# Recognizing a Loop, Strand and Helix Surface on a Polymerase V Subunit

The surface covered here centres on a target loop, Lys68 to Asp71, that offers a positive charge, a negative charge and exposed backbone. Val72 leads from it to a greasier patch formed by Ile91, Phe98, Ile113 and Val121, with Glu118 on a helix at its edge. On the other side of the loop lie Asn39, Ala41 and Ser42.

The target is the autoproteolytic subunit of the translesion, error-prone DNA polymerase V from Candidatus Pelagibacteraceae, possibly shown as a single domain.

Target sequence: MKIDEKLPIILQKVCAGFPSPATDYLEDEINLNEELISNKASTFLIRVSGYSMVEDHIYDGDVLIVDKSLDVKHNSVAVLNYQGQLVVKKIVKKNNKFFLISKLGNHNHFIEITEDNETQVWGVVTYVIHKVKK

The binder is a nanobody, numbered sequentially along the chain shown rather than by an antibody scheme.

Starting design: QVQLQESGGGLVQPGGSLRLSCAASGSNVRLIDVGWYRQAPGKQREPVAISFRGETPNYAEPVKGRFTISRDNAQNKVYLQMNSLKPEDTAVYYCWLRGSPFSESSWGQGTQVTVSS

Predicted starting complex, target first:
């Protein structure tokens, strides 16, 4: 997918009770590639399959923008490569250790990132592209 | 502790070539991510060439076809071969190493490249 054109962006915020379409709008232009991609050499698009991240508002069919050059930090959302399948997990840092958050029922389970599994992390998610209307 | 020392920078005429070298200690360049970033005056540091372990190198668009990143596993060095240099390539170039996405990146001190007639 190639988004190379500039598009207008309206500078005024959308507010409740918007009174009239005759209101003048301030606008500018943005290029979505430039807005969404800071480093093309390390950035990839990944399509989500599955439902494990719905509580983080990532849904089946979403497109993730993933930067492989970013370091994992507290609250990063990351893509892991497990046996050729890419999965998305949230990662938290506690006591200088990193943990994957896995949700089972109403409880979070924290799975420690160790030398054995850290190589499964492929890249850090910077944006989620969610189509509101299919 | 990983330590990095860049070398090979300098003043060169447009169209010239330079080879930057990054000597690493405390890490094995064969087994990690390696790259080169640059920072021109008044601009943010930007990646130029990145070789993720086990993958084909990736390049920033302005340098594709002119720059080549490589590793020398025997000497534990990373190189950036810069050909057809332009004034726009003038910047401080930094070597970048990262053991994993969970490790903090290691940066060199930088080496100045100046392209002018």
């Amino acid at each position: 997918m190639k988004i190379d054109e500039k598009l207008p962006i309206i500078l005024q915020k959308v507010c409740a009770g918007f009174p009239s379409p005759a209101t003048d709008y301030l606008e500018d232009e943005i290029n979505l590639n430039e807005e969404l991609i800071s480093n093309k050499a390390s950035t990839f698009l990944i399509r989500v399959s599955g439902y494990s991240m719905v509580e983080d508002h990532i849904y089946d069919g979403d497109v993730l923008i993933v930067d492989k050059s970013l370091d994992v930090k507290h609250n990063s959302v990351a893509v892991l490569n497990y046996q050729g399948q890419l999965v998305v997990k949230k990662i938290v840092k506690k006591n200088n250790k990193f943990f994957l958050i896995s949700k089972l029922g109403n409880h979070n389970h924290f799975i420690e990132i160790t030398e054995d599994n850290e190589t499964q992390v492929w890249g850090v998610v910077t944006y989620v592209i969610h189509k509101v209307k299919k | 502790q990983v330590q990095l020392q860049e070398s090979g920078g300098g003043l060169v005429q447009p169209g010239g070539s330079l080879r930057l070298s990054c000597a690493a200690s405390g890490s094995n360049v064969r087994l990690i991510d390696v790259g080169w970033y640059r920072q021109a005056p008044g601009k943010q540091r930007e990646p130029v060439a990145i070789s993720f372990r086990g993958e084909t190198p990736n390049y920033a668009e302005p340098v594709k076809g002119r720059f080549t990143i490589s590793r020398d596993n025997a000497q534990n060095k990373v190189y950036l071969q810069m050909n057809s240099l332009k004034p726009e390539d003038t910047a401080v170039y930094y070597c970048w190493l990262r053991g994993s996405p969970f490790s903090e990146s290691s940066w060199g001190q930088g080496t100045q490249v100046t392209v002018s007639s």

Three parts of the nanobody meet the target. Framework residue Pro47 sits against target Asn39. In CDR2, Phe52 lies on Ser42, Lys68 and Ser69, Glu55 forms a salt bridge with Lys68, and Asn58 rests on Ala41. In CDR3, Arg98 reaches the loop, Pro101 meets Val72 and Val121, and Phe102 fills the greasy patch.

Structures and outcomes alike are computed, not measured: they are plausible predictions that no experiment has checked. Each step edits the baseline, the best design so far.

## Step 1: Asn58Leu

Asn58Leu, in CDR2, gives a poorer predicted binder than the starting design, which remains the baseline. Asn58 rests on target Ala41. With leucine the model no longer settles on a reliable placement, so no new contact can be read. Losing a polar side chain at this edge may be part of the cause.

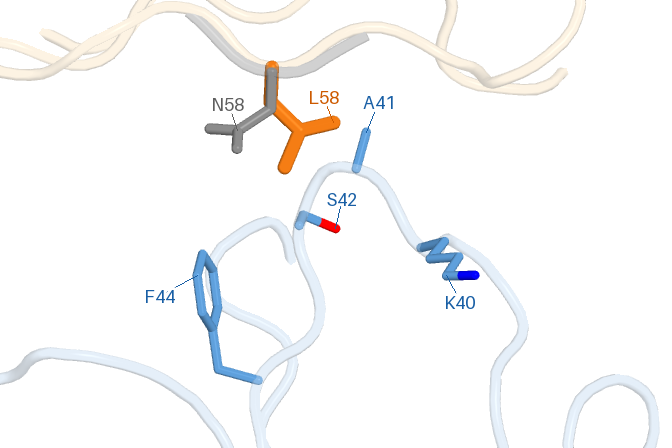
Asn58Leu, with the old side chain in gray, the new one in orange and target residues Lys40, Ala41, Ser42 and Phe44 in blue. Only one of the repeated predictions is pictured each time, with dashes for its possible hydrogen bonds; some don't hold up in repeat predictions, and the text doesn't count them.

## Step 2: Phe52Ile + Asn58Leu + Pro101Trp

Phe52Ile and Asn58Leu in CDR2, joined by Pro101Trp in CDR3, are together expected to hurt binding, and the baseline stays. Phe52 covers Ser42, Lys68 and Ser69, while Pro101 pairs backbone to backbone with Val72 and touches Val121. None of the three replacements has a dependable modelled position. The result belongs to the trio and cannot be divided among its members.

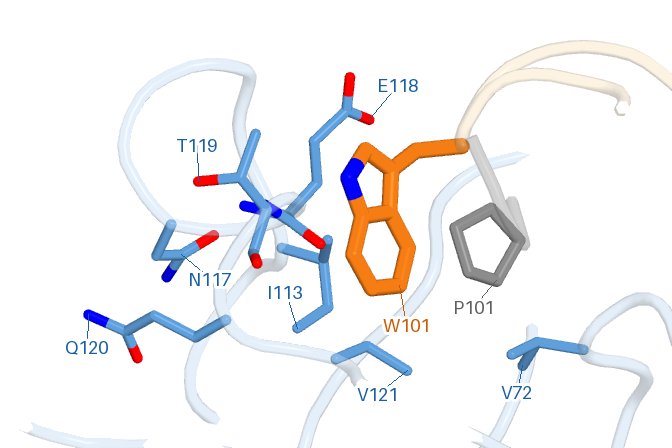
Pro101Trp beside target residues Val72, Ile113, Glu118, Thr119 and Val121.

## Step 3: Arg98Asn

Arg98Asn, in CDR3, is expected to make a weaker binder, so arginine stays in the baseline. Arg98 forms a salt bridge with target Asp71 and hydrogen bonds to the backbone of Lys68, Ser69 and Leu70. Asparagine is shorter and uncharged, so it cannot replace the salt bridge, a likely reason for the loss. The variant's own pose is uncertain.

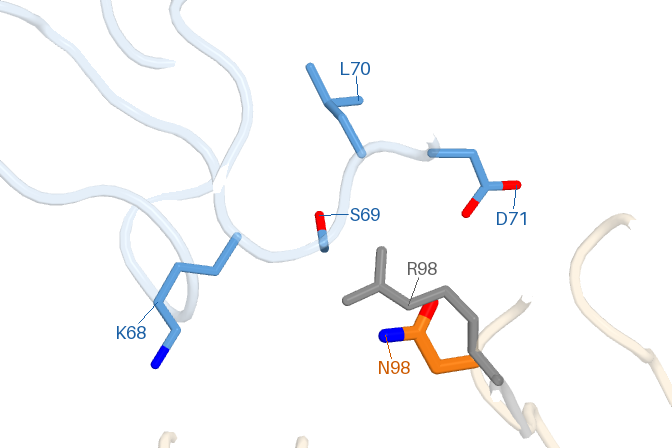
Arg98Asn facing target residues Lys68, Ser69, Leu70 and Asp71.

## Step 4: Ser103Tyr

With Ser103Tyr, in CDR3, the design becomes a poorer predicted binder and the baseline is unchanged. Ser103 only grazes target Asp71, so little contact is at stake. Tyrosine is far larger, and its bulk may be hard to accommodate here, although the model gives no trustworthy position for it.

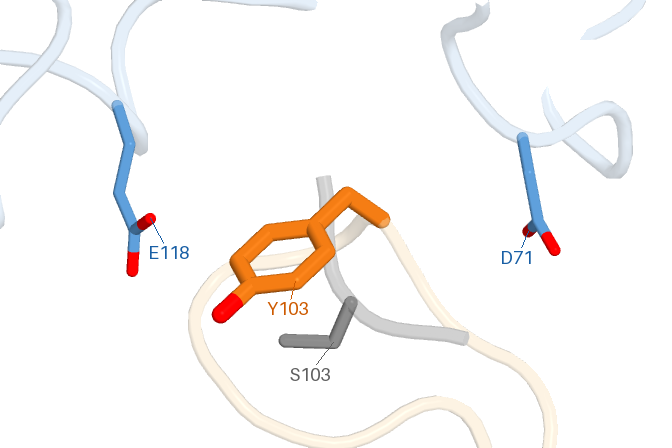
Ser103Tyr near target residues Asp71 and Glu118.

## Step 5: Tyr59Asp

Tyr59Asp, in CDR2, leaves predicted binding about level, and the edit is not carried forward. Both the tyrosine and the aspartate make only glancing contact with target Ala41. Neighbouring Asn58 gains a hydrogen bond from its side chain to the backbone of Ala41, without a visible benefit. This position appears to carry little of the interface.

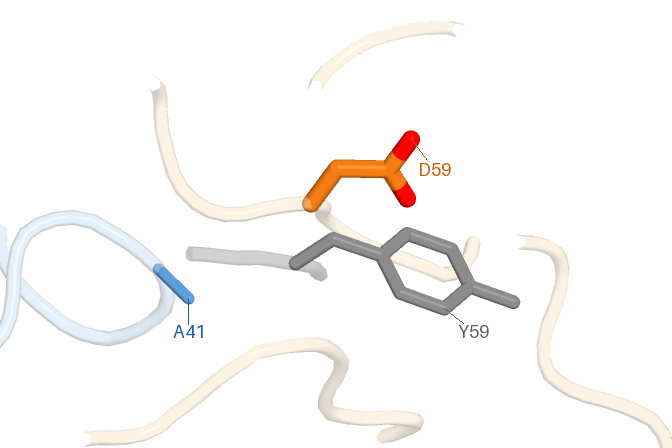
Tyr59Asp beside target residue Ala41.

## Step 6: Glu55Asp

Glu55Asp, in CDR2, is expected to hurt, and glutamate remains in the baseline. Glu55 forms a salt bridge with target Lys68. Aspartate keeps the negative charge but is shorter, so it may not reach the lysine as well. The modelled placement is too unsure to show what replaces the old contact.

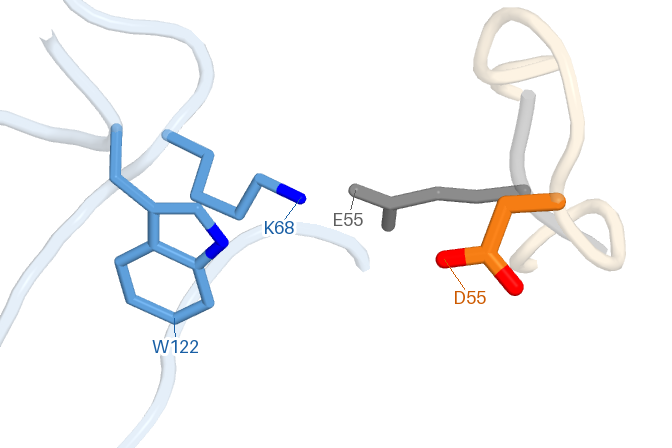
Glu55Asp near target residues Lys68 and Trp122.

## Step 7: Phe52Trp

Phe52Trp, in CDR2, yields a weaker predicted binder, and the baseline keeps phenylalanine. Phe52 lies over Ser42, Lys68 and Ser69 of the target. Tryptophan is also aromatic but larger, and the extra size may not fit this spot. No firm contacts can be assigned to it.

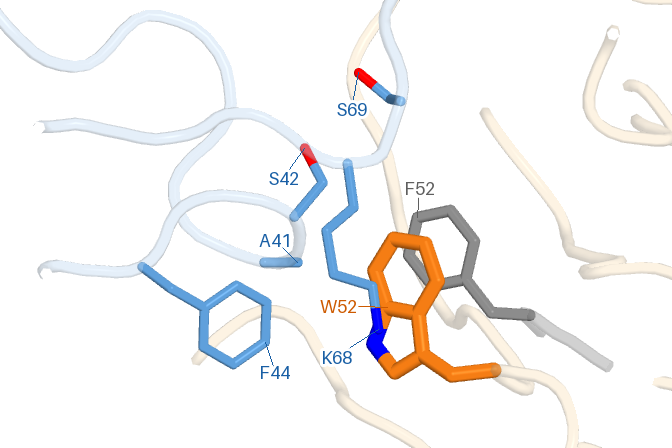
Phe52Trp with target residues Ala41, Ser42, Phe44, Lys68 and Ser69.

## Step 8: Asn58Leu + Gly99Val + Pro101Trp

Asn58Leu in CDR2, with Gly99Val and Pro101Trp in CDR3, makes a far better predicted binder, and all three edits enter the baseline. Trp101 now spreads over target residues Lys68, Val72, Val121, Trp122, Gly123 and Val124. It keeps the backbone pairing with Val72 and adds a side-chain hydrogen bond to the backbone of Val121. Leu58 moves onto Phe44, while Val99 only brushes Glu118. Ser105 gains a hydrogen bond from its backbone to Asp71.

There are costs: Phe52 leaves Ser42 and Ser69, and Arg98 gives up its bond to the backbone of Ser69. The broad nonpolar contact of Trp101 probably outweighs them, but the gain belongs to the three edits together. Asn58Leu alone did not help the starting design.

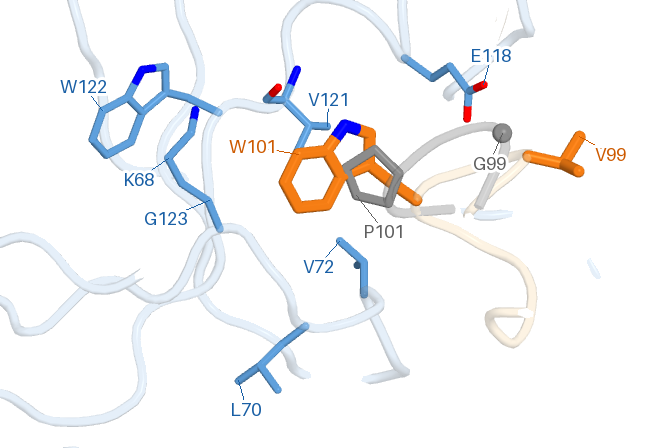
Pro101Trp and Gly99Val with target residues Lys68, Leu70, Val72, Glu118, Val121, Trp122 and Gly123.

## Step 9: Phe52Trp + Phe102Ile + Ser103Thr

Phe52Trp in CDR2, combined with Phe102Ile and Ser103Thr in CDR3, is expected to be a much weaker binder, and the baseline holds. Before the change, Phe52 touches Lys68, Ser103 grazes Asp71, and Phe102 sits among Val72, Ile91, Phe98, Ile113, Glu118 and Val121. Isoleucine is nonpolar but lacks the aromatic ring, which may leave this patch less well filled. The three effects remain entangled, and the model finds no settled pose.

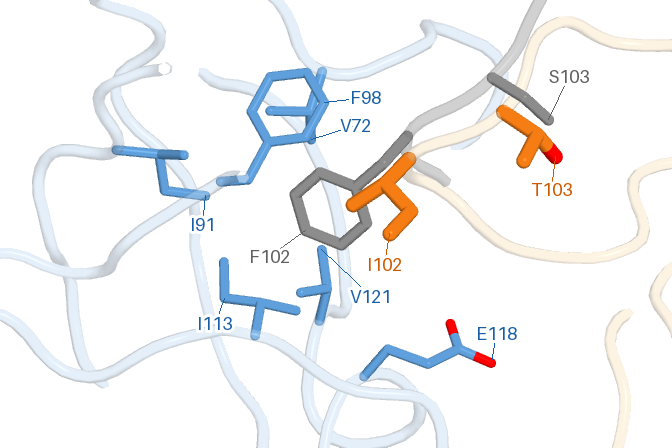
Phe102Ile and Ser103Thr with target residues Val72, Ile91, Phe98, Ile113, Glu118 and Val121.

## Step 10: Phe52Tyr + Phe102Leu + Ser105Tyr

Phe52Tyr in CDR2, with Phe102Leu and Ser105Tyr in CDR3, is expected to hurt badly, so none of these edits is kept. Three baseline contacts are put at risk: Phe52 on Lys68, Phe102 in the greasy patch, and the hydrogen bonds from Ser105 to Asp71. The new side chains cannot be placed reliably. Leucine lacks the aromatic ring and tyrosine is much bulkier than serine, but the step does not show which change matters most.

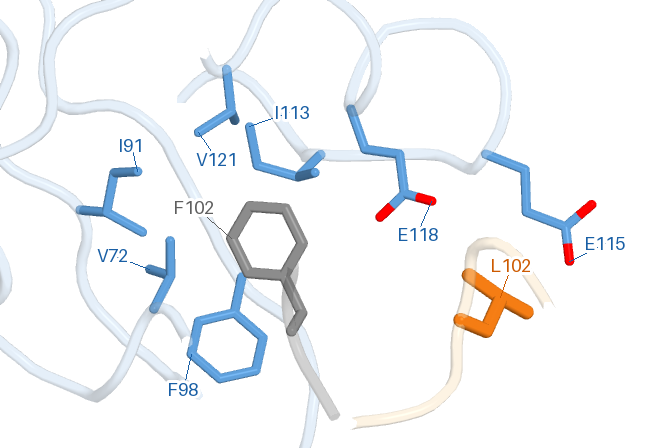
Phe102Leu with target residues Val72, Ile91, Phe98, Ile113, Glu118 and Val121.

## Step 11: Phe102Tyr

Phe102Tyr, in CDR3, is a poorer predicted binder than the baseline, which keeps Phe102. Tyrosine still touches target residues Val72, Phe98, Ile113 and Val121 but loses Ile91 and Glu118. Arg98 gains a salt bridge with Asp71, which does not make up the difference. The added hydroxyl is polar, and probably suits this mostly nonpolar patch less well.

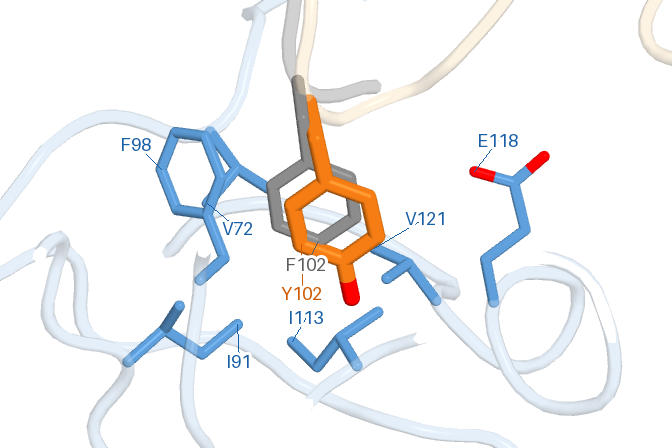
Phe102Tyr with target residues Val72, Ile91, Phe98, Ile113, Glu118 and Val121.

## Step 12: Ile50Gln

Ile50Gln, in CDR2, is expected to weaken binding, and the baseline retains isoleucine. Both side chains only skim target residues Ser42 and Ser69, yet the whole modelled pose shifts. Trp101 loses Lys68 and Val72, including the backbone pairing with Val72. New polar contacts appear: Arg30 with Glu115, Glu55 with Trp122, and Arg98 with the backbone of Ser69. The loss of Trp101 contacts may explain the decline better than anything Gln50 itself touches.

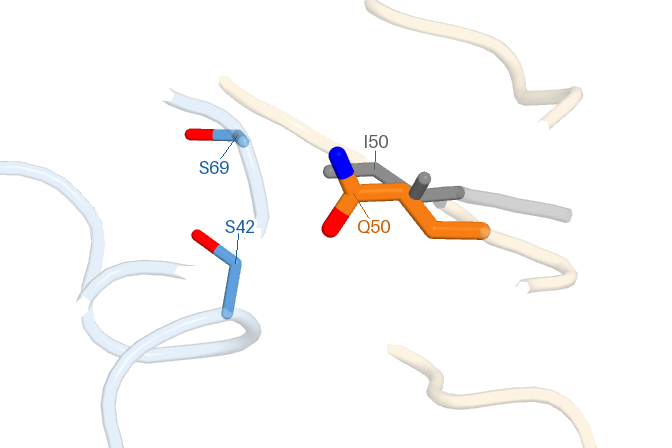
Ile50Gln near target residues Ser42 and Ser69.

## Step 13: Phe52Ile

Phe52Ile, in CDR2, is a better predicted binder, and Ile52 joins the baseline. Phenylalanine and isoleucine both rest on target Lys68, so the listed contacts do not explain the gain. A smaller nonpolar side chain may simply fit better here.

The new baseline also differs from the trio in Step 2 by Gly99Val alone. That trio fell below the starting design, so Val99 appears important in this setting, although its light contact with the target does not show why.

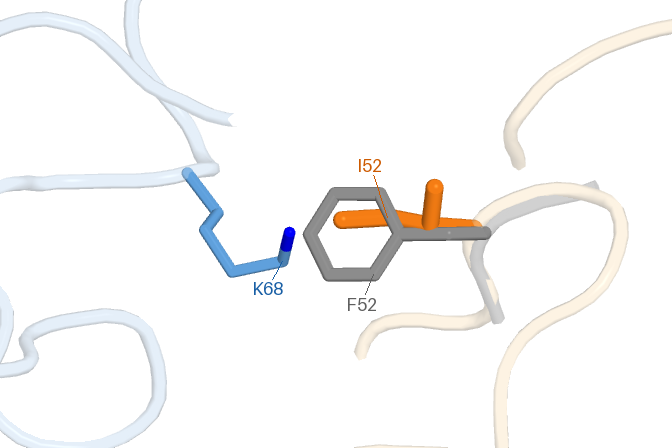
Phe52Ile beside target residue Lys68.

## Step 14: Ile52Asn + Ser103Leu + Glu104Thr

Ile52Asn in CDR2, with Ser103Leu and Glu104Thr in CDR3, gives a far weaker predicted binder, and the baseline is untouched. Ile52 rests on target Lys68, Ser103 grazes Asp71, and Glu104 lies lightly near Asp71 and Lys73. Asparagine gives up a nonpolar contact and threonine removes a negative charge close to Lys73. Either could contribute, but the edits are not separated and the pose is unclear.

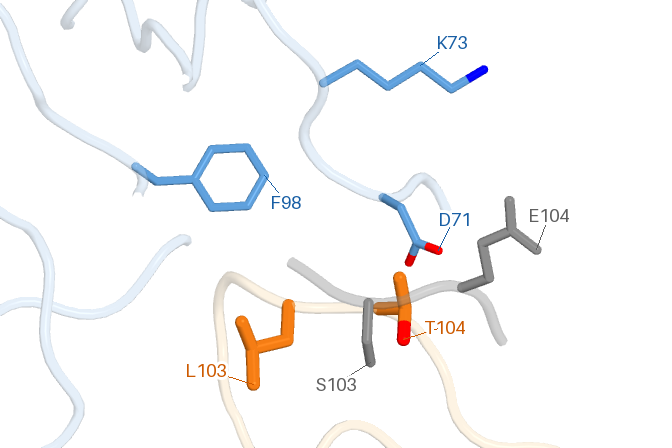
Ser103Leu and Glu104Thr with target residues Asp71, Lys73 and Phe98.

## Step 15: Ser103Gln

Ser103Gln, in CDR3, is expected to help, and Gln103 is carried forward. Like serine, glutamine makes only marginal contact with target Asp71, and no other contact change accounts for the improvement. Its polar side chain is at least tolerated here, but the cause stays open.

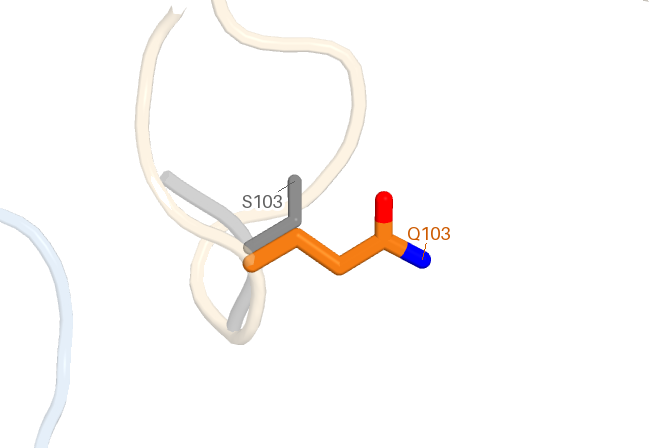
Ser103Gln, with no target residue close enough to be drawn.

## Step 16: Arg53Val + Leu58Ile + Ser105Ala

Arg53Val and Leu58Ile in CDR2, plus Ser105Ala in CDR3, are together expected to do great harm, and the baseline stays. Arg53 merely skims target Thr119, Leu58 covers Phe44 and Lys68, and Ser105 bonds to Asp71 through both backbone and side chain. Alanine has no hydroxyl, so the side-chain bond cannot form, a plausible contributor. The modelled pose is unreliable, and the shares of the three edits are unknown.

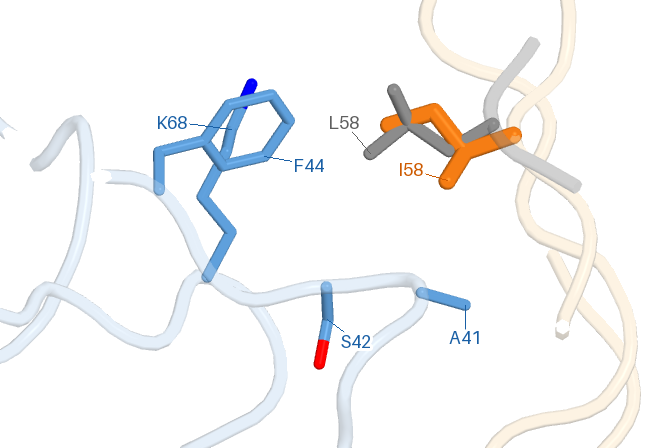
Leu58Ile with target residues Ala41, Ser42, Phe44 and Lys68.

## Step 17: Ser105Gly

Ser105Gly, a single edit in CDR3, makes a much poorer predicted binder, so Ser105 remains. Glycine has no side chain to hydrogen bond with target Asp71. That missing bond is a likely reason for the large drop, although the variant has no dependable pose in which to check it.

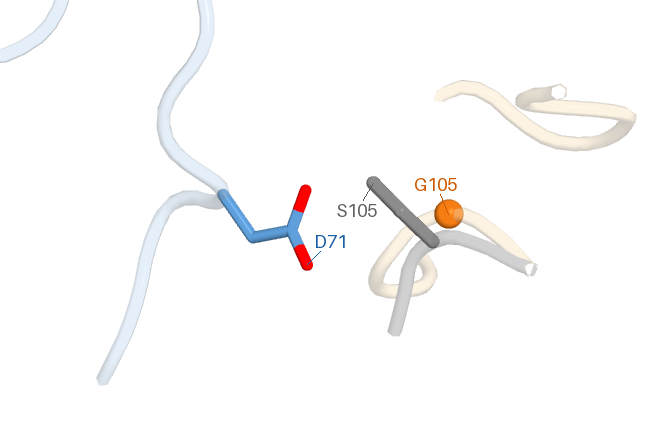
Ser105Gly facing target residue Asp71.

## Step 18: Glu55Ser + Trp101Leu + Ser105Lys

Glu55Ser in CDR2, with Trp101Leu and Ser105Lys in CDR3, is expected to be a far weaker binder, and the baseline is retained. The trio removes the negative partner of target Lys68, the broad tryptophan surface over Val72 and Val121 to Val124, and the serine that bonds to Asp71. Any of these losses could hurt. The step cannot rank them, and the new contacts are not resolved.

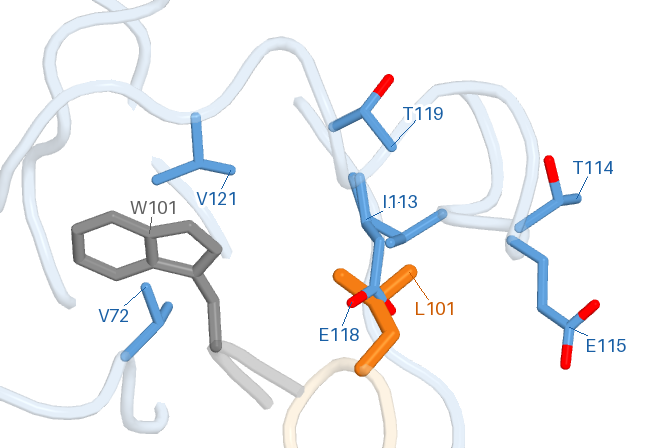
Trp101Leu with target residues Val72, Ile113, Glu118, Thr119 and Val121.

## The best design

The best design overall is the baseline set in Step 15. It carries Phe52Ile, Asn58Leu, Gly99Val, Pro101Trp and Ser103Gln, and is predicted to bind far better than the starting design.

Final design: QVQLQESGGGLVQPGGSLRLSCAASGSNVRLIDVGWYRQAPGKQREPVAISIRGETPLYAEPVKGRFTISRDNAQNKVYLQMNSLKPEDTAVYYCWLRVSWFQESSWGQGTQVTVSS

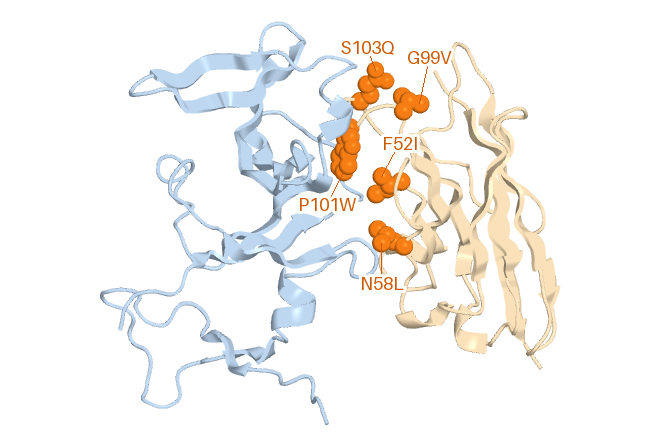
The whole final complex, with the target in pale blue, the binder in pale orange and the side chains that differ from the start as orange spheres.

## What this target wants from a binder

The predictions favor a nonpolar anchor in CDR3. Phe102 fills the patch around Val72, Ile91, Phe98, Ile113 and Val121, and even the close relative tyrosine is disfavored. Isoleucine and leucine appear only in failed combinations. Beside it, Trp101 offers wide contact, but its benefit is seen only together with Val99 and Leu58.

Around the charged loop, polar groups need the right length as well as the right character. Glu55 suits Lys68 better than the shorter aspartate. Arg98 suits the loop backbone better than asparagine, at least in the starting design. Ser105 is best left alone: its change to glycine is costly by itself, and larger or nonpolar replacements fare badly in combinations.

In CDR2, the predictions favor a modest nonpolar residue at 52, where isoleucine improves on phenylalanine and tryptophan is disfavored. Ile50 is preferred to glutamine, though it hardly meets the target. Leucine at 58 depends on its surroundings, hurting alone but belonging to the best design. Position 103 accepts glutamine but not tyrosine, and position 59 seems indifferent to aspartate.

The changes to avoid are polar groups in the greasy patch, shortened charged side chains at the loop, and any loss of Ser105. Edits should also be judged in context, since the same substitution can be predicted to hurt in one design and serve well in another.